# Side-chain recognition at a basic surface of ribosomal protein L17

A surface rich in arginine and lysine poses a particular problem for a binder. Its charged groups are flexible and well solvated, so a partner must repay the cost of displacing water while also fitting the nonpolar and backbone atoms between them. Bacterial 50S ribosomal protein L17 presented such a surface, spread over helices, strands and an extended N-terminal segment.

Target sequence: MRHQKKRRIMLPKGRREALIRGLAQSLVLHEQIKTTEARAKVLKGFVDKLINHAKKEDKVSAIRSVNEHLYDKNAAKKLIEVIATRYTDKTSGYTKTIKAGCRAGDSAPMVIVKLT

Starting design, a helical minibinder of 93 residues: DALEALIALVVKIRRAIASDGFGGAESEFVKAITRLQTAVVAQPSSDAKDALEDIISQLQDIMLDDDDIDDRLDRLDRIIERLKRIRAREAHH

Backbone model:
């Protein structure tokens, strides 16, 4: 009849990308956010990269790089103008996680992610 | 207010799933959820805020899961009922 090659396990790329970008923007705006431990792991790497982009000495290059990843203008502005100036002596580890118990119902492990 | 906006959004998501269609709107729904999360994070600490944060986190999981449609609709219905109870409680201060 016909045979179908099994495609890769479906990955919700658009949904996952939108979630991580939105979490990063909330973290930048409020400097802490409560989320699951699993999402926090991905968020920490994304935010480290994002802050390093914002720290570029050439402001035009920094703005261009940040806008490739963020779509909220206020978050991008705060990242470049306020947050990037805080971390002159490090190149990573811009976030910390604090255990925040488990979510009611399914006991998913929750953490608070904060900017250091 | 963030509670009314969240109820409206969850109802819209439920309707989209029930009609066999996110139709490529999934990322826009996720963006709307995270905008409401930002508004909830800005609220003063309270039991209502904690409940809304938990509900938002559960809604984010539903958007990423590959569960069957009926299971998703059941989870969304429970969220809607919980939100309505919070609304009723807040209406009396």

Nothing was measured at the bench, and every structure and outcome described here is a computed prediction. The starting design had no reliably defined binding mode. Each variant was built on the best design so far and compared with it. All mutations were in the binder, and because they came in groups, their individual effects could only be inferred.

1. The variant p.Val41Gln/p.Gln58Arg/p.Leu64Val was predicted to strengthen binding greatly and became the best design so far. A defined complex emerged. Gln41, in binder helix 2, hydrogen-bonded to the backbone of target Gln32 and Lys34 and rested against Ile33, using an amide that valine lacks. In helix 3, Arg58 formed a salt bridge with target Asp106 and a hydrogen bond to the Ala104 backbone, although it lay against the like-charged Arg103. The compact Val64 fitted against target Arg15, Arg16 and Leu19. Any of the three mutations could have helped to settle the complex.

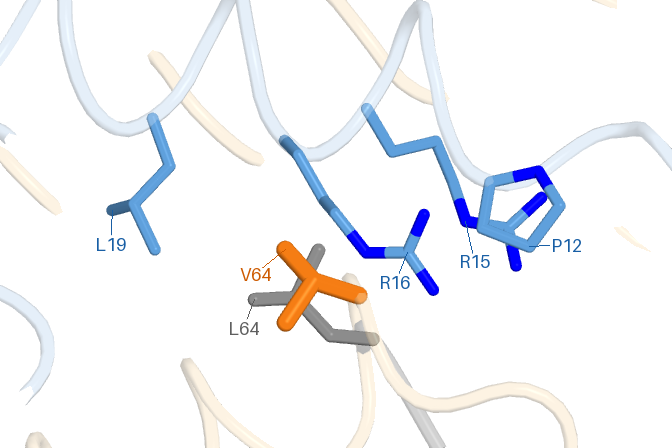
Binder mutation p.Leu64Val beside target Pro12, Arg15, Arg16 and Leu19, with the old side chain in gray, the new one in orange and target residues in blue. Throughout, dashed lines are the polar contacts of just the one model drawn; a bond that most other predictions lack is treated as absent in the text.

2. With p.Asp54Ser/p.Asp61Asn/p.Arg72Glu, predicted affinity was far lower, and no dependable binding mode remained. In binder helix 3, Asp54 had lain against target Arg103, while Asp61 had paired with both Arg39 and Arg103. Asparagine preserves the shape of aspartate but not its charge, so the loss of those salt bridges was a plausible cause. Relieving the like-charge approach of binder Arg72, in helix 4, to target Arg15 did not rescue the variant.

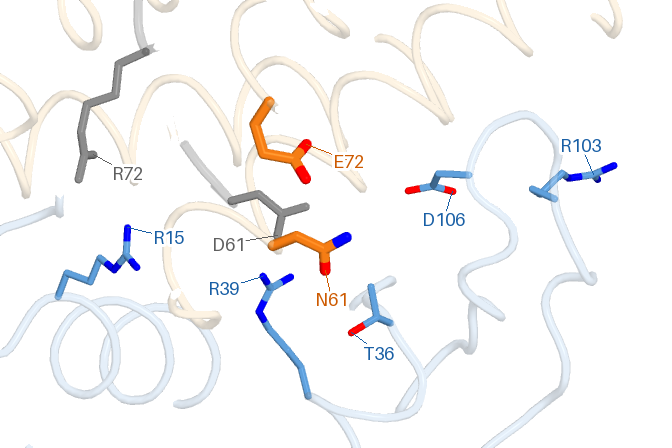
Binder mutations p.Asp61Asn and p.Arg72Glu, with target Arg15, Thr36, Arg39, Arg103 and Asp106.

3. The pair p.Thr38Gln/p.Asp66Tyr was expected to reduce affinity sharply, leaving the binder without a clear placement. Thr38 in helix 2 had hydrogen-bonded to target Ser26 and touched His30, and the longer glutamine may have reproduced neither contact. Binder Asp66, in the loop after helix 3, had sat against target Pro12. Tyrosine there added bulk and removed a negative charge near a basic region.

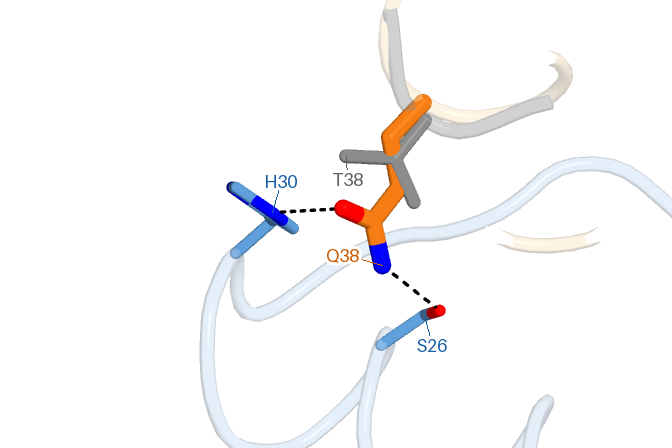
Binder mutation p.Thr38Gln, with target Ser26 and His30.

4. Introducing p.Lys31His/p.Gln60Asn/p.Asp65Phe was computed to be highly unfavorable, and the model no longer settled on a complex. Binder Lys31 in helix 2 had leaned on target Tyr71. Gln60 in helix 3 had touched target Leu19 and hydrogen-bonded to Arg39, a span that the shorter asparagine might not cover. Loop residue Asp65 had bonded to target Arg15 through its backbone, so phenylalanine may have acted by altering the loop's shape or charge.

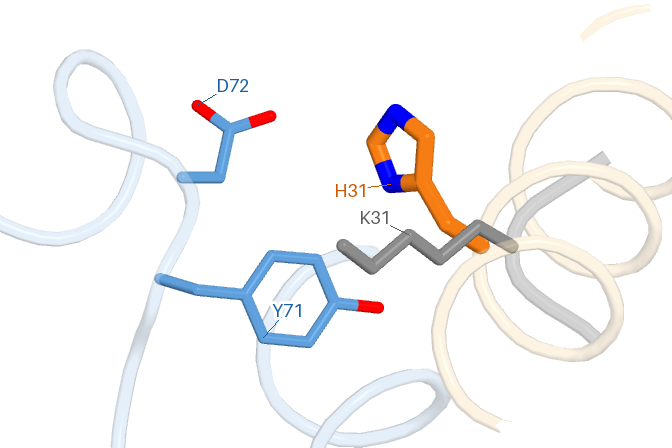
Binder mutation p.Lys31His, with target Tyr71 and Asp72.

5. Predicted affinity was lower for p.Lys31Arg/p.Gln41Asn/p.Ser57Ala, although the complex persisted. Binder Arg31 kept the contact with target Tyr71. Asn41, a methylene shorter than glutamine, only grazed target Ile33 and Lys34 and made no hydrogen bonds to their strand. In helix 3, Ala57 touched target Met110 but gave up the hydrogen bonds of serine to Arg39 and Arg103. Both the reach of the amide and the serine hydroxyl therefore appeared useful.

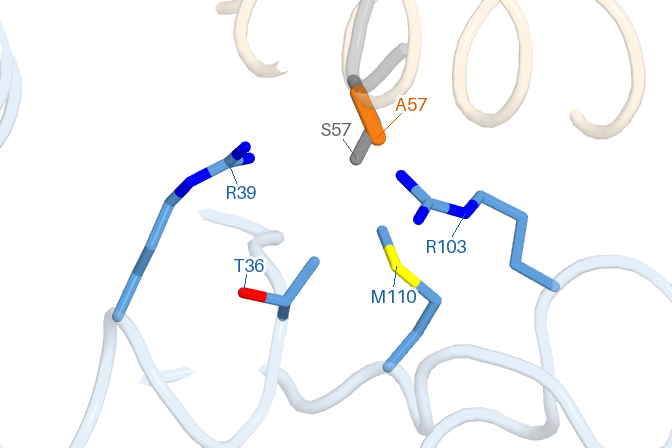
Binder mutation p.Ser57Ala, with target Thr36, Arg39, Arg103 and Met110.

6. The combination p.Gln41Lys/p.Glu53Lys was predicted to weaken binding severely, with no credible docked arrangement. Binder Glu53 in helix 3 had formed a salt bridge with target Lys34, and Gln41 had bonded to the backbone of the same residue. Two new amines near that lysine probably replaced attraction with repulsion.

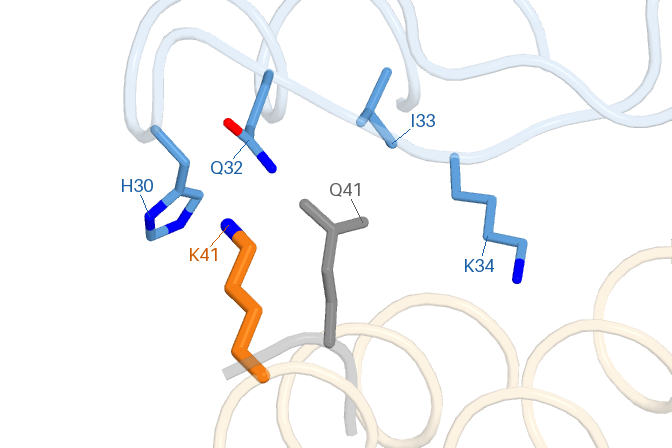
Binder mutation p.Gln41Lys, with the variant superimposed on the earlier design's pose near target His30, Gln32, Ile33 and Lys34.

7. A reduction in affinity was expected for p.Gln41Arg/p.Met63Tyr. Binder Arg41 merely brushed target Gln32, Lys34 and Ile112, without the backbone hydrogen bonds of glutamine, and binder Gln37 lost touch with Ile33. In helix 3, Tyr63 lay against target Arg15 and Leu19, replacing a hydrogen bond from the methionine backbone to Arg15. As with asparagine and lysine, the result suggested that position 41 needed both the length and the neutral amide of glutamine.

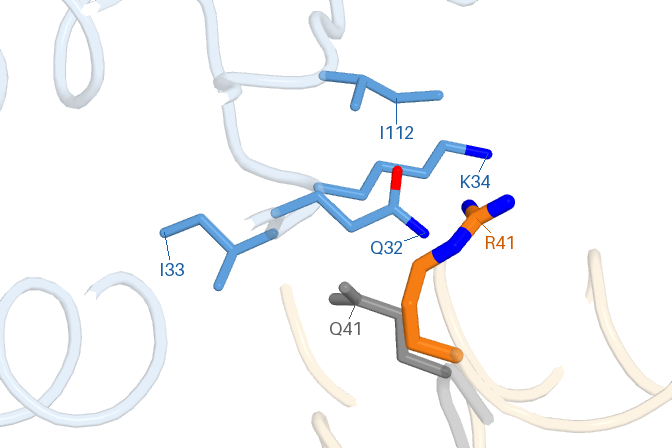
Binder mutation p.Gln41Arg, with target Gln32, Ile33, Lys34 and Ile112.

8. The variant p.Glu26Val/p.Ala42Gly was expected to enhance affinity and was carried forward. Both positions lay in binder helix 2. Glu26 had rested against target Arg15 without forming a salt bridge, whereas Val26 met the nonpolar ring of Pro12. Nearby, binder Ile17 gained contact with target Ile9, and Phe22 with Ile9 and Leu11. Gly42 only skimmed target His30, where alanine had made no lasting contact. The gain most likely came from the new hydrophobic cluster, which showed that an acid could be spared even beside an arginine.

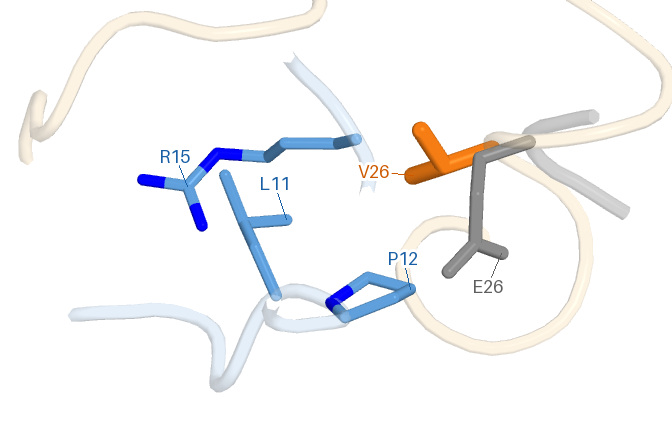
Binder mutation p.Glu26Val, with target Leu11, Pro12 and Arg15.

9. For p.Ser57Trp/p.Asp68Glu, predicted affinity was much lower. Binder Trp57 contacted target Lys34 and Met110 and bonded to the Lys34 backbone, but the hydrogen bonds of serine to Arg103 disappeared. Contacts from binder Gln37 to target Ile33 and from Arg58 to Asp106 also went, suggesting that the indole had displaced its neighbors. In the loop, Glu68 lost the salt bridge that aspartate had made with target Lys6 and scarcely reached Lys5 and Arg8. Conserving the charge had not conserved the pairing.

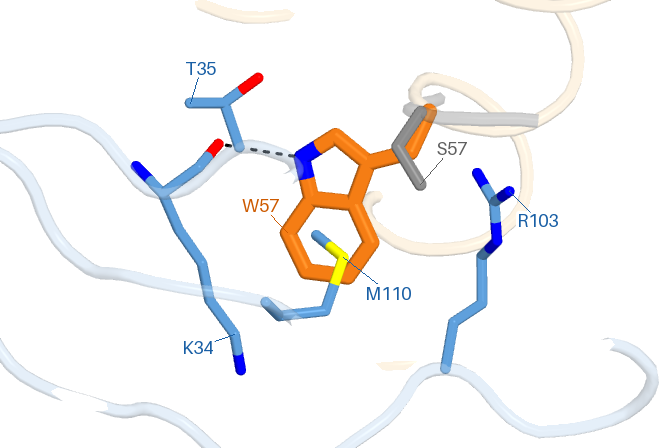
Binder mutation p.Ser57Trp, with target Lys34, Thr35, Arg103 and Met110.

10. The set p.Gly23Ile/p.Asp50Trp/p.Val64Gly was computed to be strongly unfavorable, and the binding mode became uncertain. Glycine at binder position 64 removed the side chain that had fitted against target Arg15, Arg16 and Leu19, and may also have loosened helix 3. Gly23 in helix 2 had skirted the target from Ile9 to Pro12, where isoleucine may have lacked room. Asp50 in helix 3 had no persistent contact, so the contacts said little about its replacement.

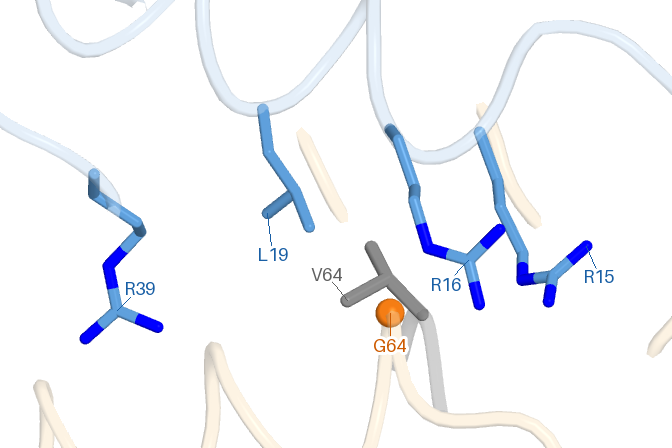
Binder mutation p.Val64Gly, with target Arg15, Arg16, Leu19 and Arg39.

11. Next, p.Thr38Phe/p.Arg82Val was predicted to strengthen binding, and it became the best design so far. Binder Phe38 surrendered the hydrogen bond of threonine to target Ser26, but spread its ring over Leu29 and His30 and bonded to His30 through its backbone. Since the variant with glutamine here had fared poorly, nonpolar surface seemed more valuable than length alone. In helix 4, Val82 made no steady contact, and arginine had only grazed target Ala104, though its removal reduced the binder's positive charge. Binder Asp54 gained a salt bridge with target Lys34, while Arg58 lost its bonds to Ala104 and Asp106.

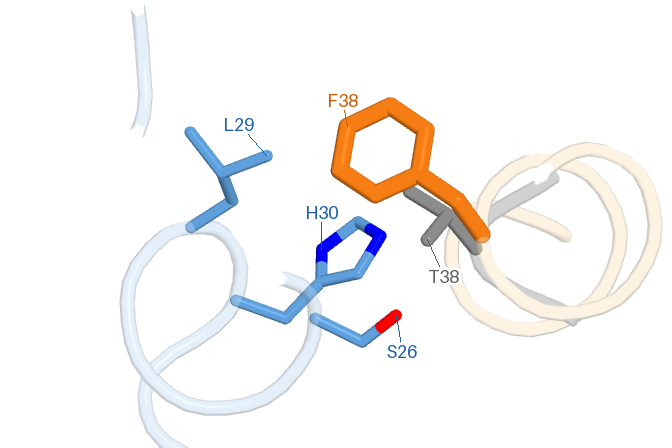
Binder mutation p.Thr38Phe, with target Ser26, Leu29 and His30.

12. The pair p.Lys31Arg/p.Asp54Glu was computed to be unfavorable. Binder Arg31 again preserved the contact with target Tyr71. Glu54 still touched target Arg103, but lost both the salt bridge with Lys34 and the hydrogen bond to the Ala104 backbone. The extra methylene probably carried the carboxylate past its partners. Farther away, the backbone of binder Asp66 lost a hydrogen bond to target Arg8.

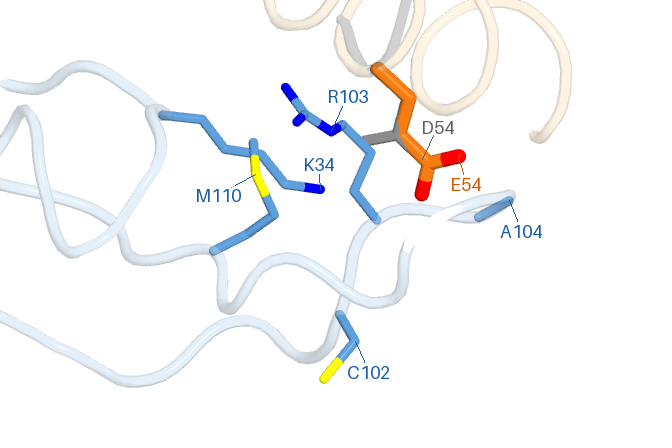
Binder mutation p.Asp54Glu, with target Lys34, Cys102, Arg103, Ala104 and Met110.

13. Predicted affinity fell steeply with p.Phe38Asp/p.Arg58Glu, and no well-defined complex was obtained. Aspartate at binder position 38 put a strongly hydrated group where the ring had covered target Leu29 and His30. Glu58 might have complemented target Arg103, on which arginine had rested, but would also have been near Asp106. Adding acids was thus not sufficient in itself, even against a basic protein.

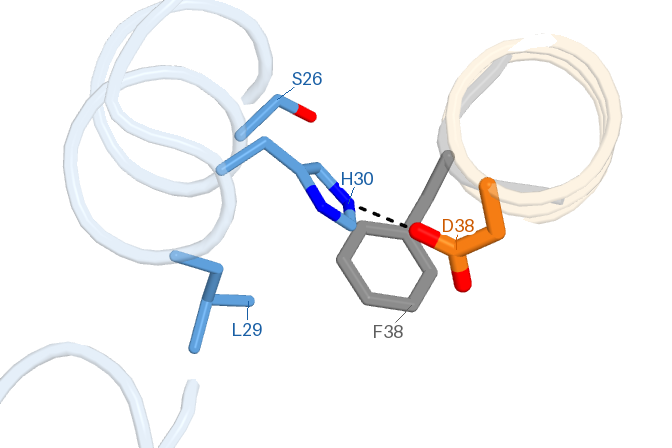
Binder mutation p.Phe38Asp, with target Ser26, Leu29 and His30.

14. With p.Thr34Asn/p.Gln37Asn/p.Ile69Val, predicted affinity was higher, and the mutations were retained. In binder helix 2, Asn34 kept the contact of threonine with target Gly22 and added a hydrogen bond to the Ala18 backbone. Asn37 gave up target Ile33 and barely reached Leu23. In helix 4, Val69 preserved the backbone pairing with target Arg7 and the contacts with Arg7 and Ile9. Elsewhere, binder Gly42 bonded to target His30 and Asp50 paired with Lys34, while Lys31 left Tyr71. Binder Gln41 released target His30 and Gln32 and regained its bond to the Lys34 backbone. The benefit may have come from Asn34 or from this wider adjustment.

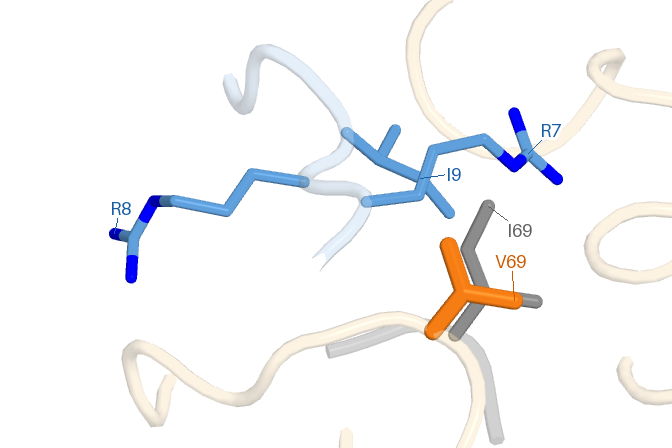
Binder mutation p.Ile69Val, with target Arg7, Arg8 and Ile9.

15. The variant p.Gly23Ala/p.Asp66Met was expected to reduce affinity greatly. Binder Asp66 had by then formed salt bridges with target Arg15 and Arg16, whereas methionine only brushed Arg15. Ala23 lost even the light contact of glycine with the target's N-terminal segment. Binder Phe22 came away from target Ile9 and Leu11, and Asp20 from Arg7, suggesting that the methyl group had pushed that segment aside. New contacts from binder Val26 to target Arg15, Asn34 to Leu19 and Asp54 to Lys34 did not compensate.

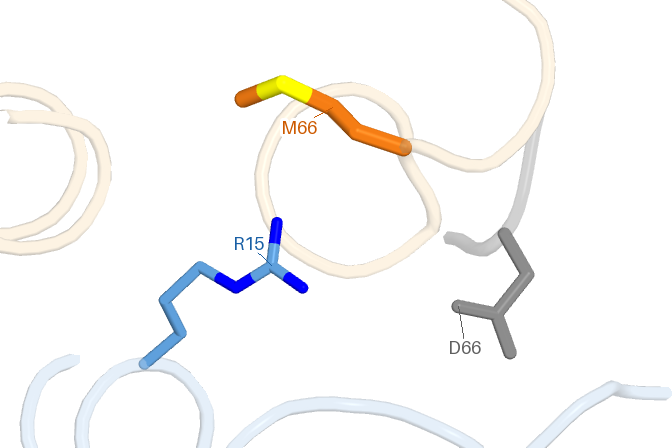
Binder mutation p.Asp66Met near target Arg15, with the old binder superimposed on the new pose.

16. The combination p.Asp61Gly/p.Asp66Lys/p.Asp71Arg was predicted to weaken binding drastically and left no reliable binding mode. Binder Asp61 had paired with target Arg39 and Arg103, Asp66 with Arg15 and Arg16, and Asp71, in helix 4, with Arg2. Removing the first charge and reversing the others probably turned a complementary surface into a repulsive one.

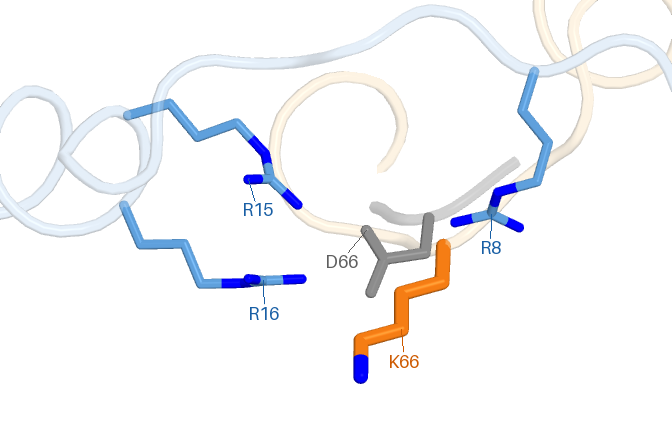
Binder mutation p.Asp66Lys, with the variant superimposed on the earlier design's pose near target Arg8, Arg15 and Arg16.

The best design overall was variant 14, which also carried the mutations of variants 1, 8 and 11. Its interface was modelled with confidence, and its predicted affinity was far higher than that of the starting design.

Final sequence: DALEALIALVVKIRRAIASDGFGGAVSEFVKAINRLNFAVQGQPSSDAKDALEDIISRLQDIMVDDDDVDDRLDRLDRIIEVLKRIRAREAHH

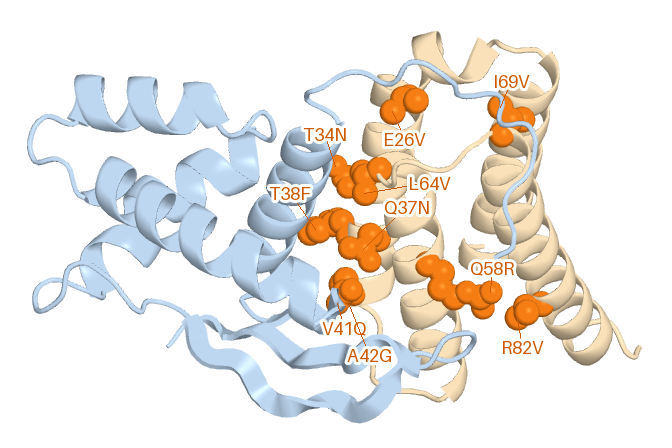
The final complex, with the target in pale blue, the binder in pale orange and side chains that differ from the starting design as orange spheres.

Against this target, the predictions favored carboxylates placed precisely opposite basic residues. Binder Asp61 met target Arg39 and Arg103, Asp66 met Arg15 and Arg16, and Asp50 and Glu53 met Lys34. Along the target's N-terminal segment, Arg2, Lys6 and Arg7 paired with binder Asp71, Asp68 and Asp20, respectively. Length appeared to matter as well as charge, with aspartate preferred to glutamate at binder positions 54 and 68.

Between these charges, the predictions favored nonpolar side chains: binder Phe22, Val26 and Val69 around target Ile9, Leu11 and Pro12, Phe38 over Leu29 and His30, and Val64 against Arg15 and Arg16. Neutral hydrogen bonding completed the fit, with binder Asn34 and Gln41 reaching the target backbone and Ser57 engaging Arg103. The changes to avoid, all inferred from grouped mutations, were removing or reversing the paired acids, putting a charge at binder position 38, replacing Gln41 or Ser57, stripping the side chain from Val64 and enlarging Gly23.